# Designing a minibinder against an OsmC family protein

The target is an OsmC family protein. Its binding site is largely helical, with nonpolar patches lying among arginine, lysine and acidic side chains, and loops around the edges.

Target sequence: MGHADSPTRRRPDTPQALRGTEPASGYGSGMADYRIETVRNGDRDWTARNDRGAEVRIAPADSEGSQPSFTPVELLLAALGGCGGLVVDRTARTVPHDELRITVDSVSRPEDDGRVGAVRVSYEIELPEGDTQAAEALERGIRMTHEKYCTVSRTVEHGARVEALGPDGTVLFMGG

The binder is a 64-residue miniprotein that meets this surface mainly through its second and third helices.

Starting binder sequence: GREELLQKLLERLAEAARENGFDEEDIDFMLMNAEIAFKEYPDKEIDDIVDQLIEDFLEVRDVI

Backbone model:
């Protein structure tokens, strides 16, 4: 059973062959760790909302709307950067952080068939000169972020199964 | 002295981390951070350093 009132977490997720007693439809009870509703505002203009009152506007990059917006790809990049920052704030609290800046870039090639082919998360921080201990702690924290602590980064690296349901509940697409 | 106090910090942190279910990789990283905190904040009590590190790593594991 998920935990609706604890939005992060993670997971134990998963888990598949292990569920011999639970049918594929057993997750249809409406329990989810996270839930976002995305609703149309107008042509090429959507708003995603969570259950805490936060909103994000989503539109194509060439949108002429008066409201600032993100593309879907930019939201993926922002999630990686935000996750990195939130983790580093905690796992490297003792390292000076007043100048930490995280830039996330993506690159695709023709062989990627329209997918994002690579993402680069760059950590810019000024460390005390000669403080090798602080540098090592930061470097380890960044490494462990993407190997262990950041659900978003690990999800991008390992993939999550996506299924798309039609309006009558029919599975129209099943990834993975 | 300060060296004895550091050893007490590291021992108490490792004990608290194991009580909270952290694995040895997490604990080793927490100990590294504790050494930095001990050096950078000499006026901070060692039990406050322990509490802060446990709280931070619990947030990473359970909230973020």
């Amino acid at each position: 059973m998920g935990h609706a009132d604890s939005p992060t977490r993670r997971r134990p997720d998963t888990p598949q062959a292990l569920r011999g007693t639970e049918p594929a439809s057993g997750y249809g009870s409406g329990m989810a760790d996270y839930r976002i509703e995305t609703v149309r505002n107008g042509d090429r203009d959507w708003t995603a909302r969570n259950d805490r009152g936060a909103e994000v506007r989503i539109a194509p990059a060439d949108s002429e709307g008066s409201q600032p917006s993100f593309t879907p790809v930019e939201l993926l990049l922002a999630a990686l950067g935000g996750c990195g920052g939130l983790v580093v704030d905690r796992t490297a609290r003792t390292v000076p952080h007043d100048e930490l800046r995280i830039t996330v870039d993506s690159v695709s090639r023709p062989e990627d068939d329209g997918r994002v082919g690579a993402v680069r998360v760059s950590y810019e921080i000024e460390l005390p000169e000669g403080d090798t201990q602080a540098a090592e702690a930061l470097e380890r924290g960044i490494r462990m972020t993407h190997e262990k602590y950041c659900t978003v980064s690990r999800t991008v690296e390992h993939g999550a199964r996506v299924e798309a349901l039609g309006p009558d509940g029919t599975v129209l697409f099943m990834g993975g | 002295g300060r060296e004895e106090l550091l050893q007490k910090l590291l021992e108490r942190l490792a004990e608290a981390a194991r009580e909270n279910g952290f694995d040895e990789e997490d604990i080793d990283f927490m100990l590294m951070n504790a050494e930095i905190a001990f050096k950078e904040y000499p006026d901070k009590e060692i039990d406050d350093i322990v509490d802060q590190l446990i709280e931070d790593f619990l947030e990473v594991r359970d909230v973020i």

All structures and binding effects described here come from model predictions, and none is an experimental finding. Each candidate makes a substitution in the current lead, the best binder so far, and is compared with it. A substitution is carried forward only when its candidate ranks higher.

## The contact faces of helices 2 and 3

Met32→Glu, in helix 2 of the starting binder, leaves predicted affinity about the same. Methionine rests against the target's Glu136 and Ala137. Glutamate gives up that packing and forms a salt bridge with target Arg140, but it also brings a negative charge near Glu136. The gain and the costs plausibly cancel.

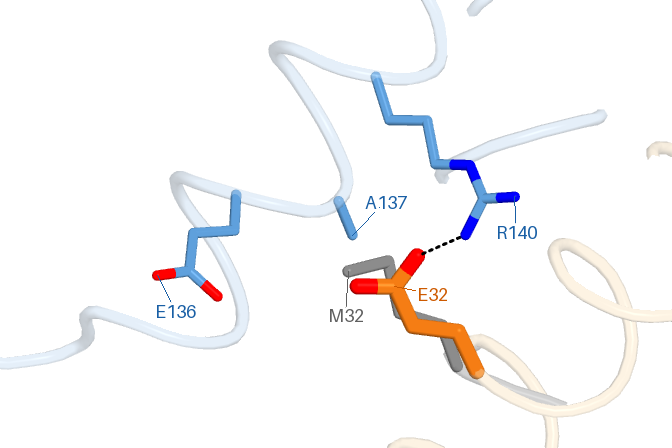
Met32→Glu beside target Glu136, Ala137 and Arg140, with the old side chain in gray, the new one in orange and target residues in blue. Only one of the repeated predictions is pictured each time, with dashes for its possible hydrogen bonds; the discussion ignores those that don't recur across predictions.

With Glu59→Asp, in helix 3, the ranking holds steady. Glutamate both lies against target Arg90 and pairs with its charge. Aspartate, shorter by a methylene group, keeps the salt bridge without the packing, which suggests that the packing is worth little.

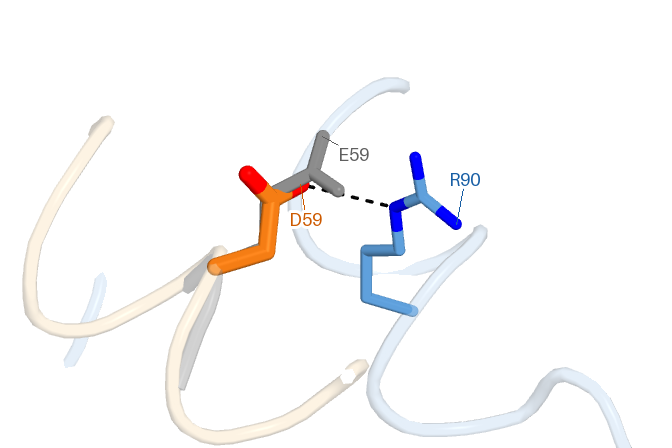
Glu59→Asp shown with target Arg90.

Ala37→Ile, in helix 2, also ranks level with the current lead. The small alanine sits against target Thr94, whereas isoleucine only grazes it. Elsewhere, binder Glu40 comes to rest on Thr94 and binder Phe57 on target Tyr149. The added bulk seems to redistribute contacts without improving the fit.

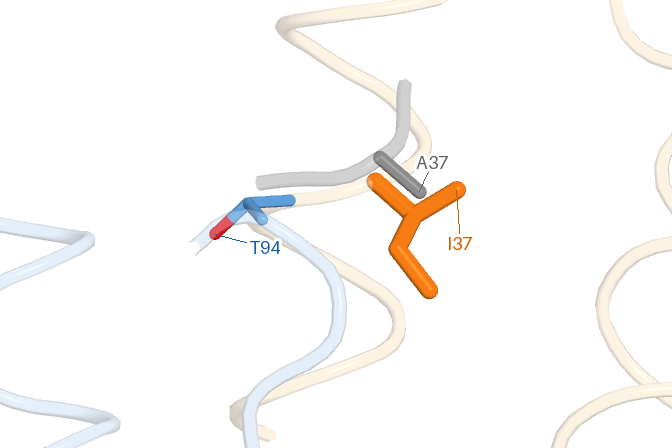
Ala37→Ile shown with target Thr94.

Gln52→Met, in helix 3, is expected neither to help nor to hurt. Both side chains lie along target Arg93, so exchanging a polar amide for a nonpolar thioether of similar reach preserves the contact and adds nothing new.

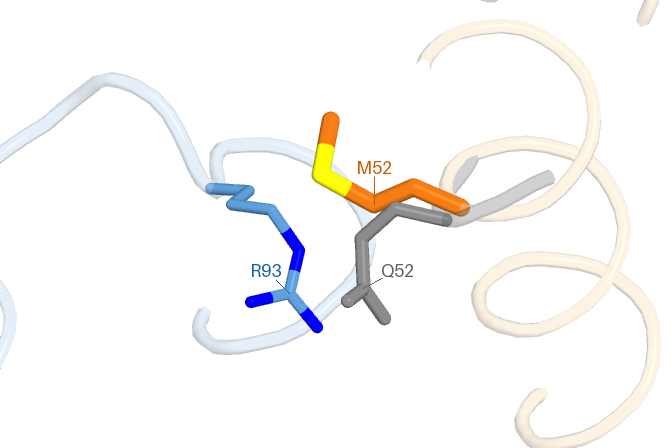
Gln52→Met beside target Arg93.

At the binder's C-terminus, Ile64→Phe leaves the modelled interaction about as strong as before. Isoleucine touches target Leu86. Phenylalanine covers both Leu86 and target Val87, and hydrogen bonds involving the backbone link it to target Thr151. Binder Val60 also reaches target Thr91, and the backbone of binder Val63 bonds to target Tyr34. These additions bring no clear reward, perhaps because holding a chain end in place costs conformational freedom.

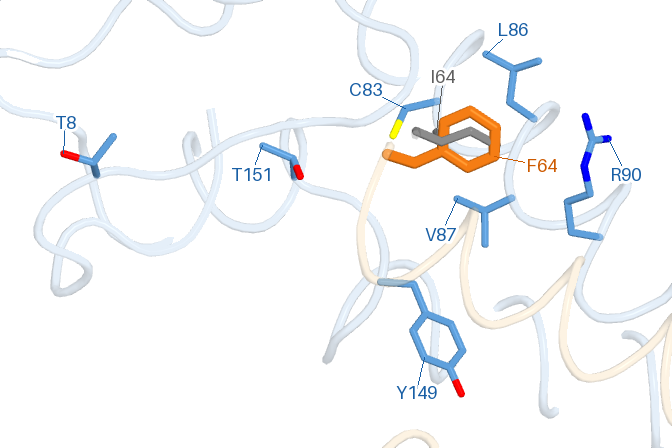
Ile64→Phe among target residues including Leu86, Val87 and Thr151.

Lys39→Arg, in helix 2, ranks higher and becomes the current lead. Lysine only brushes target Gln133, while arginine hydrogen-bonds to it and forms a salt bridge with target Asp131. Binder Met32 also gains contact with target Arg140. Since both side chains are positive, the likely advantage is geometric: arginine's broad guanidinium group reaches farther and can donate hydrogen bonds in several directions.

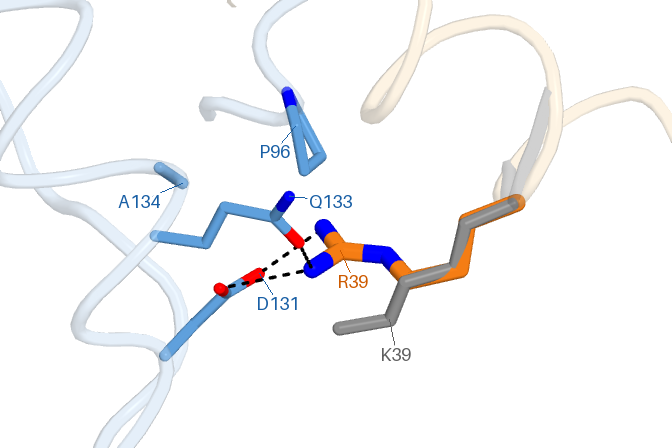
Lys39→Arg with target Pro96, Asp131, Gln133 and Ala134.

On the lead carrying Arg39, Glu59→Asp makes no appreciable difference to predicted affinity. As before, the shorter acid stops lying against target Arg90 but stays paired with its charge. The binder keeps Glu59.

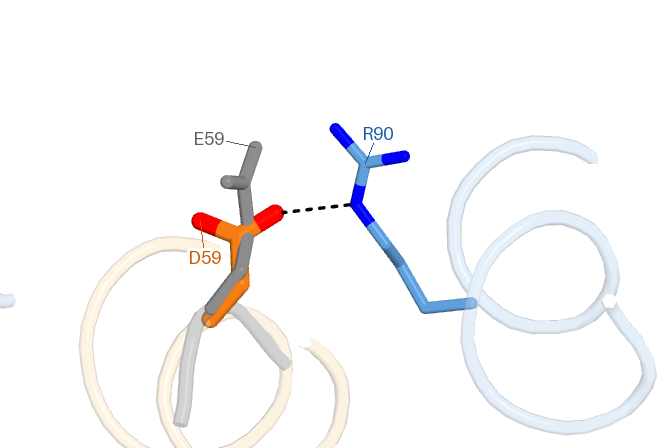
Glu59→Asp next to target Arg90.

## The acidic start of helix 2

Asp26→Val ranks far lower than the current lead. Aspartate forms a salt bridge with target Lys148 and a hydrogen bond with target Tyr149. Valine's side chain can make neither and merely leans on the lysine. Binder Glu25 also loses its salt bridge to Lys148, and binder Phe29 loses contact with Tyr149. New packing of Phe29 on target Ala137 and of binder Ile64 on target Val87 does not compensate. Asp26 appears to anchor a polar network that also positions its neighbours.

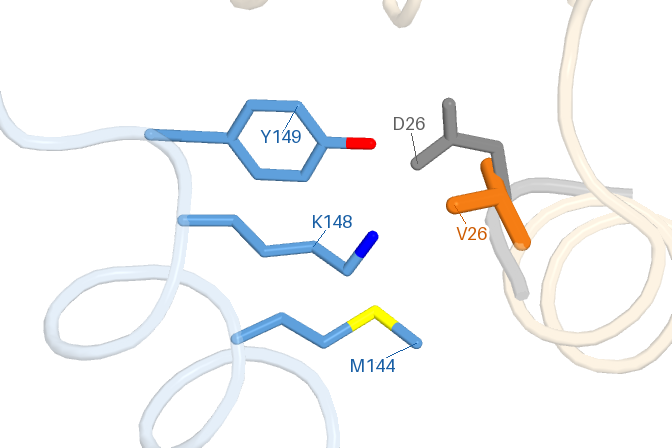
Asp26→Val with target Met144, Lys148 and Tyr149.

Predicted affinity falls with Asp23→His, in the loop leading into helix 2. Aspartate is another salt-bridge partner of target Lys148, whereas histidine, mostly uncharged at neutral pH, hardly meets it. Binder Glu25 gains a backbone hydrogen bond to target Arg140 and binder Phe29 touches target Ala137, but the lost charge pairing probably matters more.

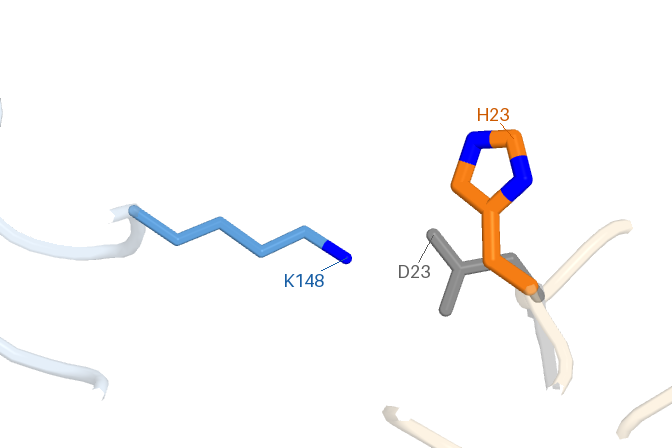
Asp23→His beside target Lys148.

## The middle of the interface and its loop edge

Gln52→Met, now made alongside Arg39, again leaves the ranking unchanged. Methionine takes over glutamine's contact with target Arg93, and binder Phe29 picks up target Ala137 to no evident effect. The amide at position 52 seems dispensable.

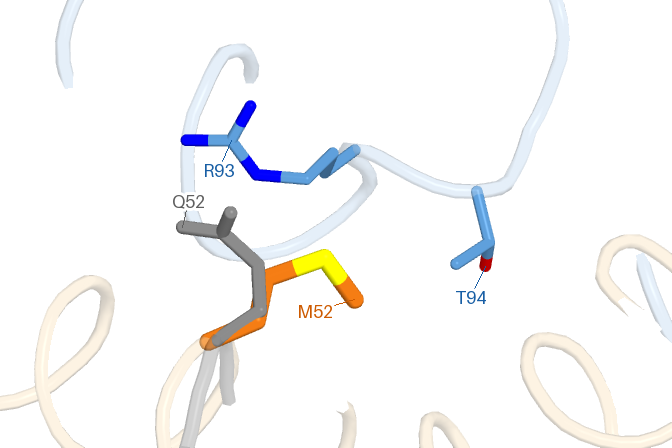
Gln52→Met with target Arg93 and Thr94.

The modelled interaction gets weaker with Phe57→Asn, in helix 3. In the current lead, the ring lies against target Thr91 and Tyr149. Asparagine replaces this packing with a hydrogen bond to target Arg90. Binder Phe29 also loses Thr91 and Tyr149, and binder Asp28 loses its salt bridge to target Arg140. Although binder Tyr41, Arg61 and Val63 make new contacts, a small polar group apparently cannot replace a ring that supports the central packing.

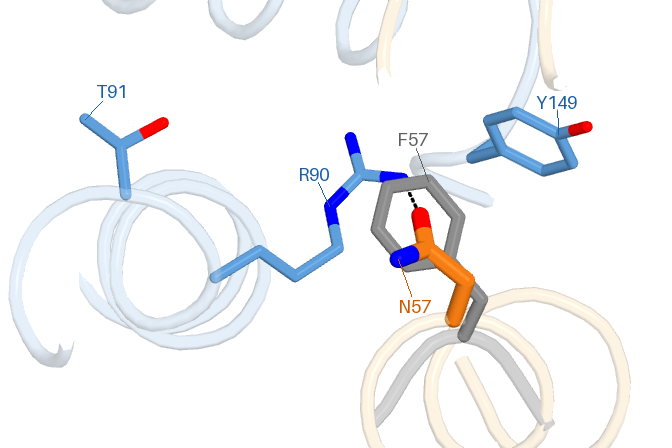
Phe57→Asn with target Arg90, Thr91 and Tyr149.

Met32→Arg is expected to hurt binding. Methionine's packing against target Glu136, Ala137 and Arg140 gives way to a positive charge close to Arg140, and binder Asn33 loses its hydrogen bond to target Thr94. Glutamate at position 32 also gives up the packing, yet is tolerated. The likely difference is that glutamate attracts Arg140 while arginine repels it.

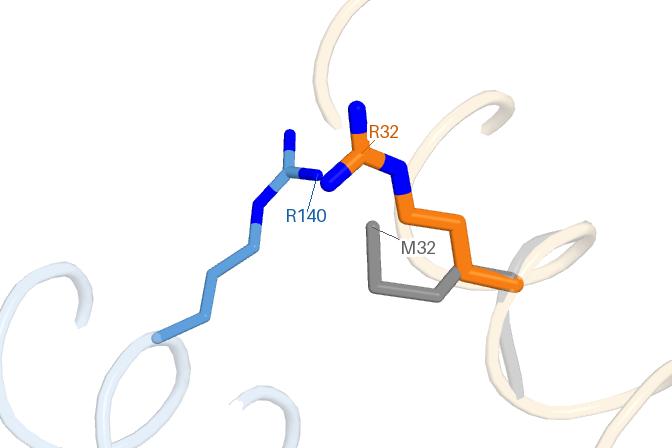
Met32→Arg near target Arg140, with the old binder superimposed on the new pose.

Asn33→Tyr, in helix 2, ranks about the same as the current lead. Asparagine hydrogen-bonds to target Thr94 and the backbone of target Thr91. Tyrosine spreads across the target's Thr91, Ala92, Val95 and Ala137, bonds to the backbone of Ala137, and engages Thr94 through its own backbone. Binder Tyr41 gains contact with Thr94, but binder Phe29, Ile36 and Asp56 each lose some packing. The large ring may win its place at its neighbours' expense.

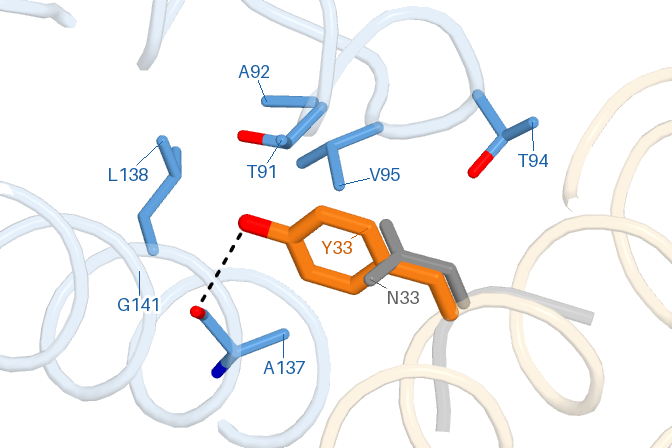
Asn33→Tyr among target residues including Thr91, Ala92, Thr94, Val95 and Ala137.

With Glu40→Tyr, at the end of helix 2, predicted affinity rises. Glutamate touches target Pro96 but places its negative charge near target Asp131. Tyrosine keeps the Pro96 contact, extends to target Pro128 and hydrogen-bonds to Asp131. Aromatic rings sit well against prolines, and a hydroxyl suits a neighbouring carboxylate, so both better packing and relief of repulsion may contribute. The current lead now carries Lys39→Arg + Glu40→Tyr.

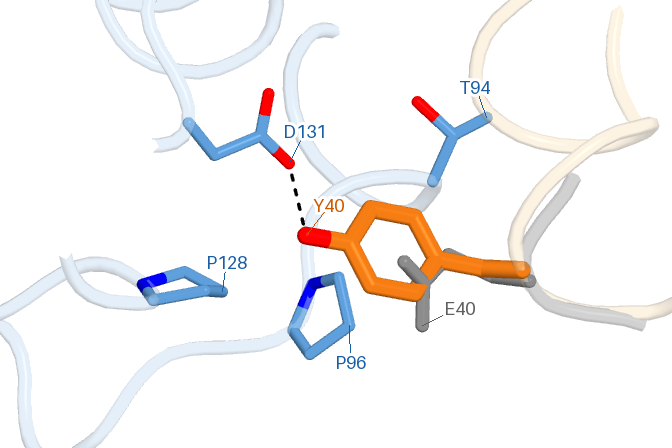
Glu40→Tyr with target Thr94, Pro96, Pro128 and Asp131.

Phe29→Leu, in helix 2, ranks lower than this new lead. Phenylalanine spans the target's Thr91, Ala137, Arg140, Gly141, Met144 and Tyr149, while leucine no longer reaches Thr91, Gly141 or Tyr149. Binder Asp28 loses its salt bridge to Arg140 and binder Phe57 loses Thr91, although binder Asn33, Ile36 and Ile64 gain packing. Nonpolar character alone seems insufficient here, where a flat ring can fill the space over a glycine.

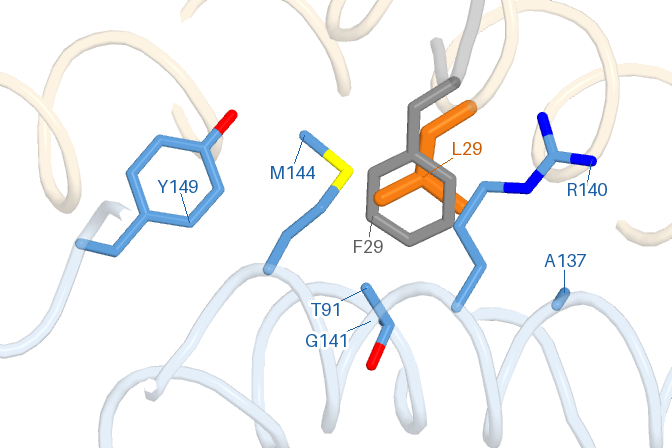
Phe29→Leu with target Thr91, Ala137, Arg140, Gly141, Met144 and Tyr149.

## The binder's tail and the ends of its helices

Ile64→Asp has no clear effect on predicted affinity. Isoleucine's nonpolar contacts with target Leu86 and Val87 are exchanged for hydrogen bonds to target Tyr34 and Thr151 and packing against Tyr34. Binder Gln52 also parts from target Arg93. With both phenylalanine and aspartate tolerated, the terminus appears to have several comparable ways to settle.

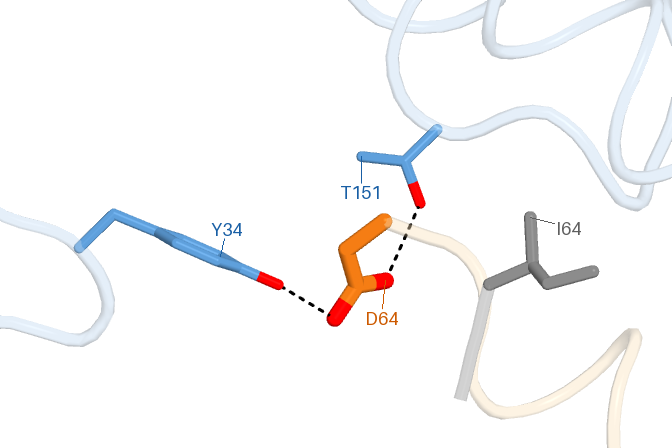
Ile64→Asp with target Tyr34 and Thr151, the old binder superimposed on the new pose.

The ranking stays level for Asp62→Glu, near the end of helix 3. Neither acid makes a lasting contact with the target, so lengthening the side chain while keeping its charge presumably changes little.

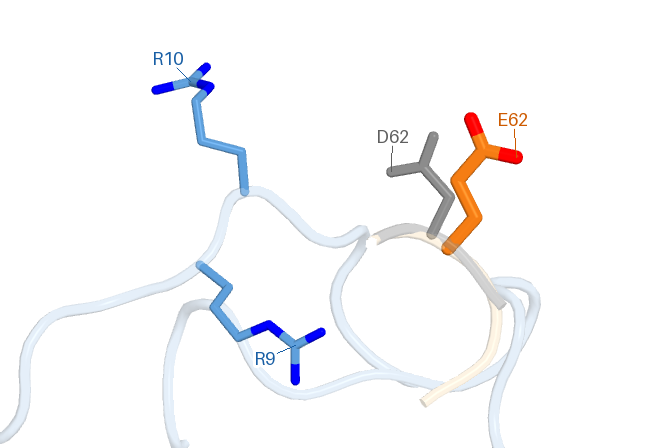
Binder Asp62→Glu shown with target Arg9 and Arg10.

Arg39→Phe weakens the modelled interaction. The salt bridge to target Asp131 and the hydrogen bond to target Gln133 disappear, and phenylalanine finds no stable partner. Binder Tyr40 also loses contact with target Pro128. Together with the lysine comparison, this suggests that position 39 benefits from arginine's particular combination of reach, charge and hydrogen bonding.

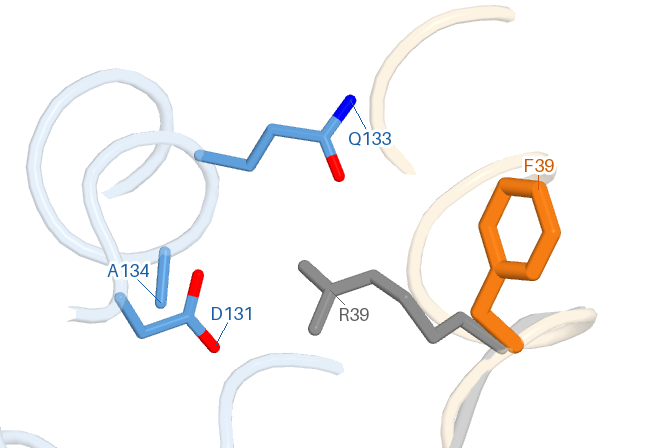
Arg39→Phe with target Asp131, Gln133 and Ala134.

Glu59→Asp, made on the lead carrying Arg39 and Tyr40, ranks higher and is kept. Glutamate lies against target Arg90 and forms a salt bridge with it, whereas aspartate this time has no persistent target contact. Binder Asp26 gains packing on target Tyr149, and binder Asn33 trades its hydrogen bond to target Thr94 for bonding and packing with target Thr91. Binder Phe29 loses Thr91, and binder Ile36 loses target Val95. These mixed changes do not clearly explain the gain. Since the same substitution is neutral on earlier leads, its benefit may depend on the surrounding sequence or reflect variation between predictions.

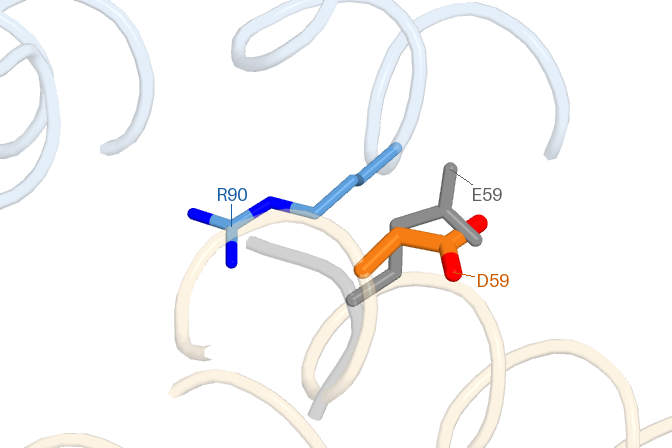
Glu59→Asp displayed with target Arg90.

## The interface as a whole

The best design carries Lys39→Arg + Glu40→Tyr + Glu59→Asp. It ranks far higher than the starting binder, and its interface is predicted with confidence.

Final binder sequence: GREELLQKLLERLAEAARENGFDEEDIDFMLMNAEIAFRYYPDKEIDDIVDQLIEDFLDVRDVI

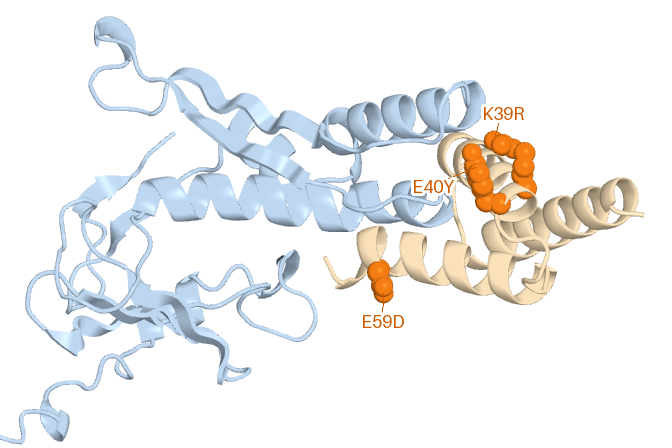
The final complex, with the target in pale blue, the binder in pale orange and the side chains that differ from the start as orange spheres.

The predictions favor a binder whose helix 2 matches the target's charges at both ends. At its start, they favor aspartates at binder positions 23 and especially 26, facing target Lys148 and, for position 26, Tyr149. At its far end, they favor arginine at 39 for target Asp131 and Gln133, and tyrosine at 40 to cover target Pro96 and Pro128 while bonding to Asp131. Between these polar anchors, the aromatic rings of binder Phe29 and Phe57 appear to carry the central packing.

Binder positions 33, 37, 52, 62 and 64 accept the alternatives tried without a predicted gain, and aspartate at 59 is favored only in the design with both Arg39 and Tyr40. The predictions argue against removing the acids at 23 and 26, replacing the central rings with smaller side chains, or putting a nonpolar ring at 39. They also disfavor like charges facing each other, particularly a positive residue at binder position 32 beside target Arg140 or an acid at binder position 40 beside target Asp131.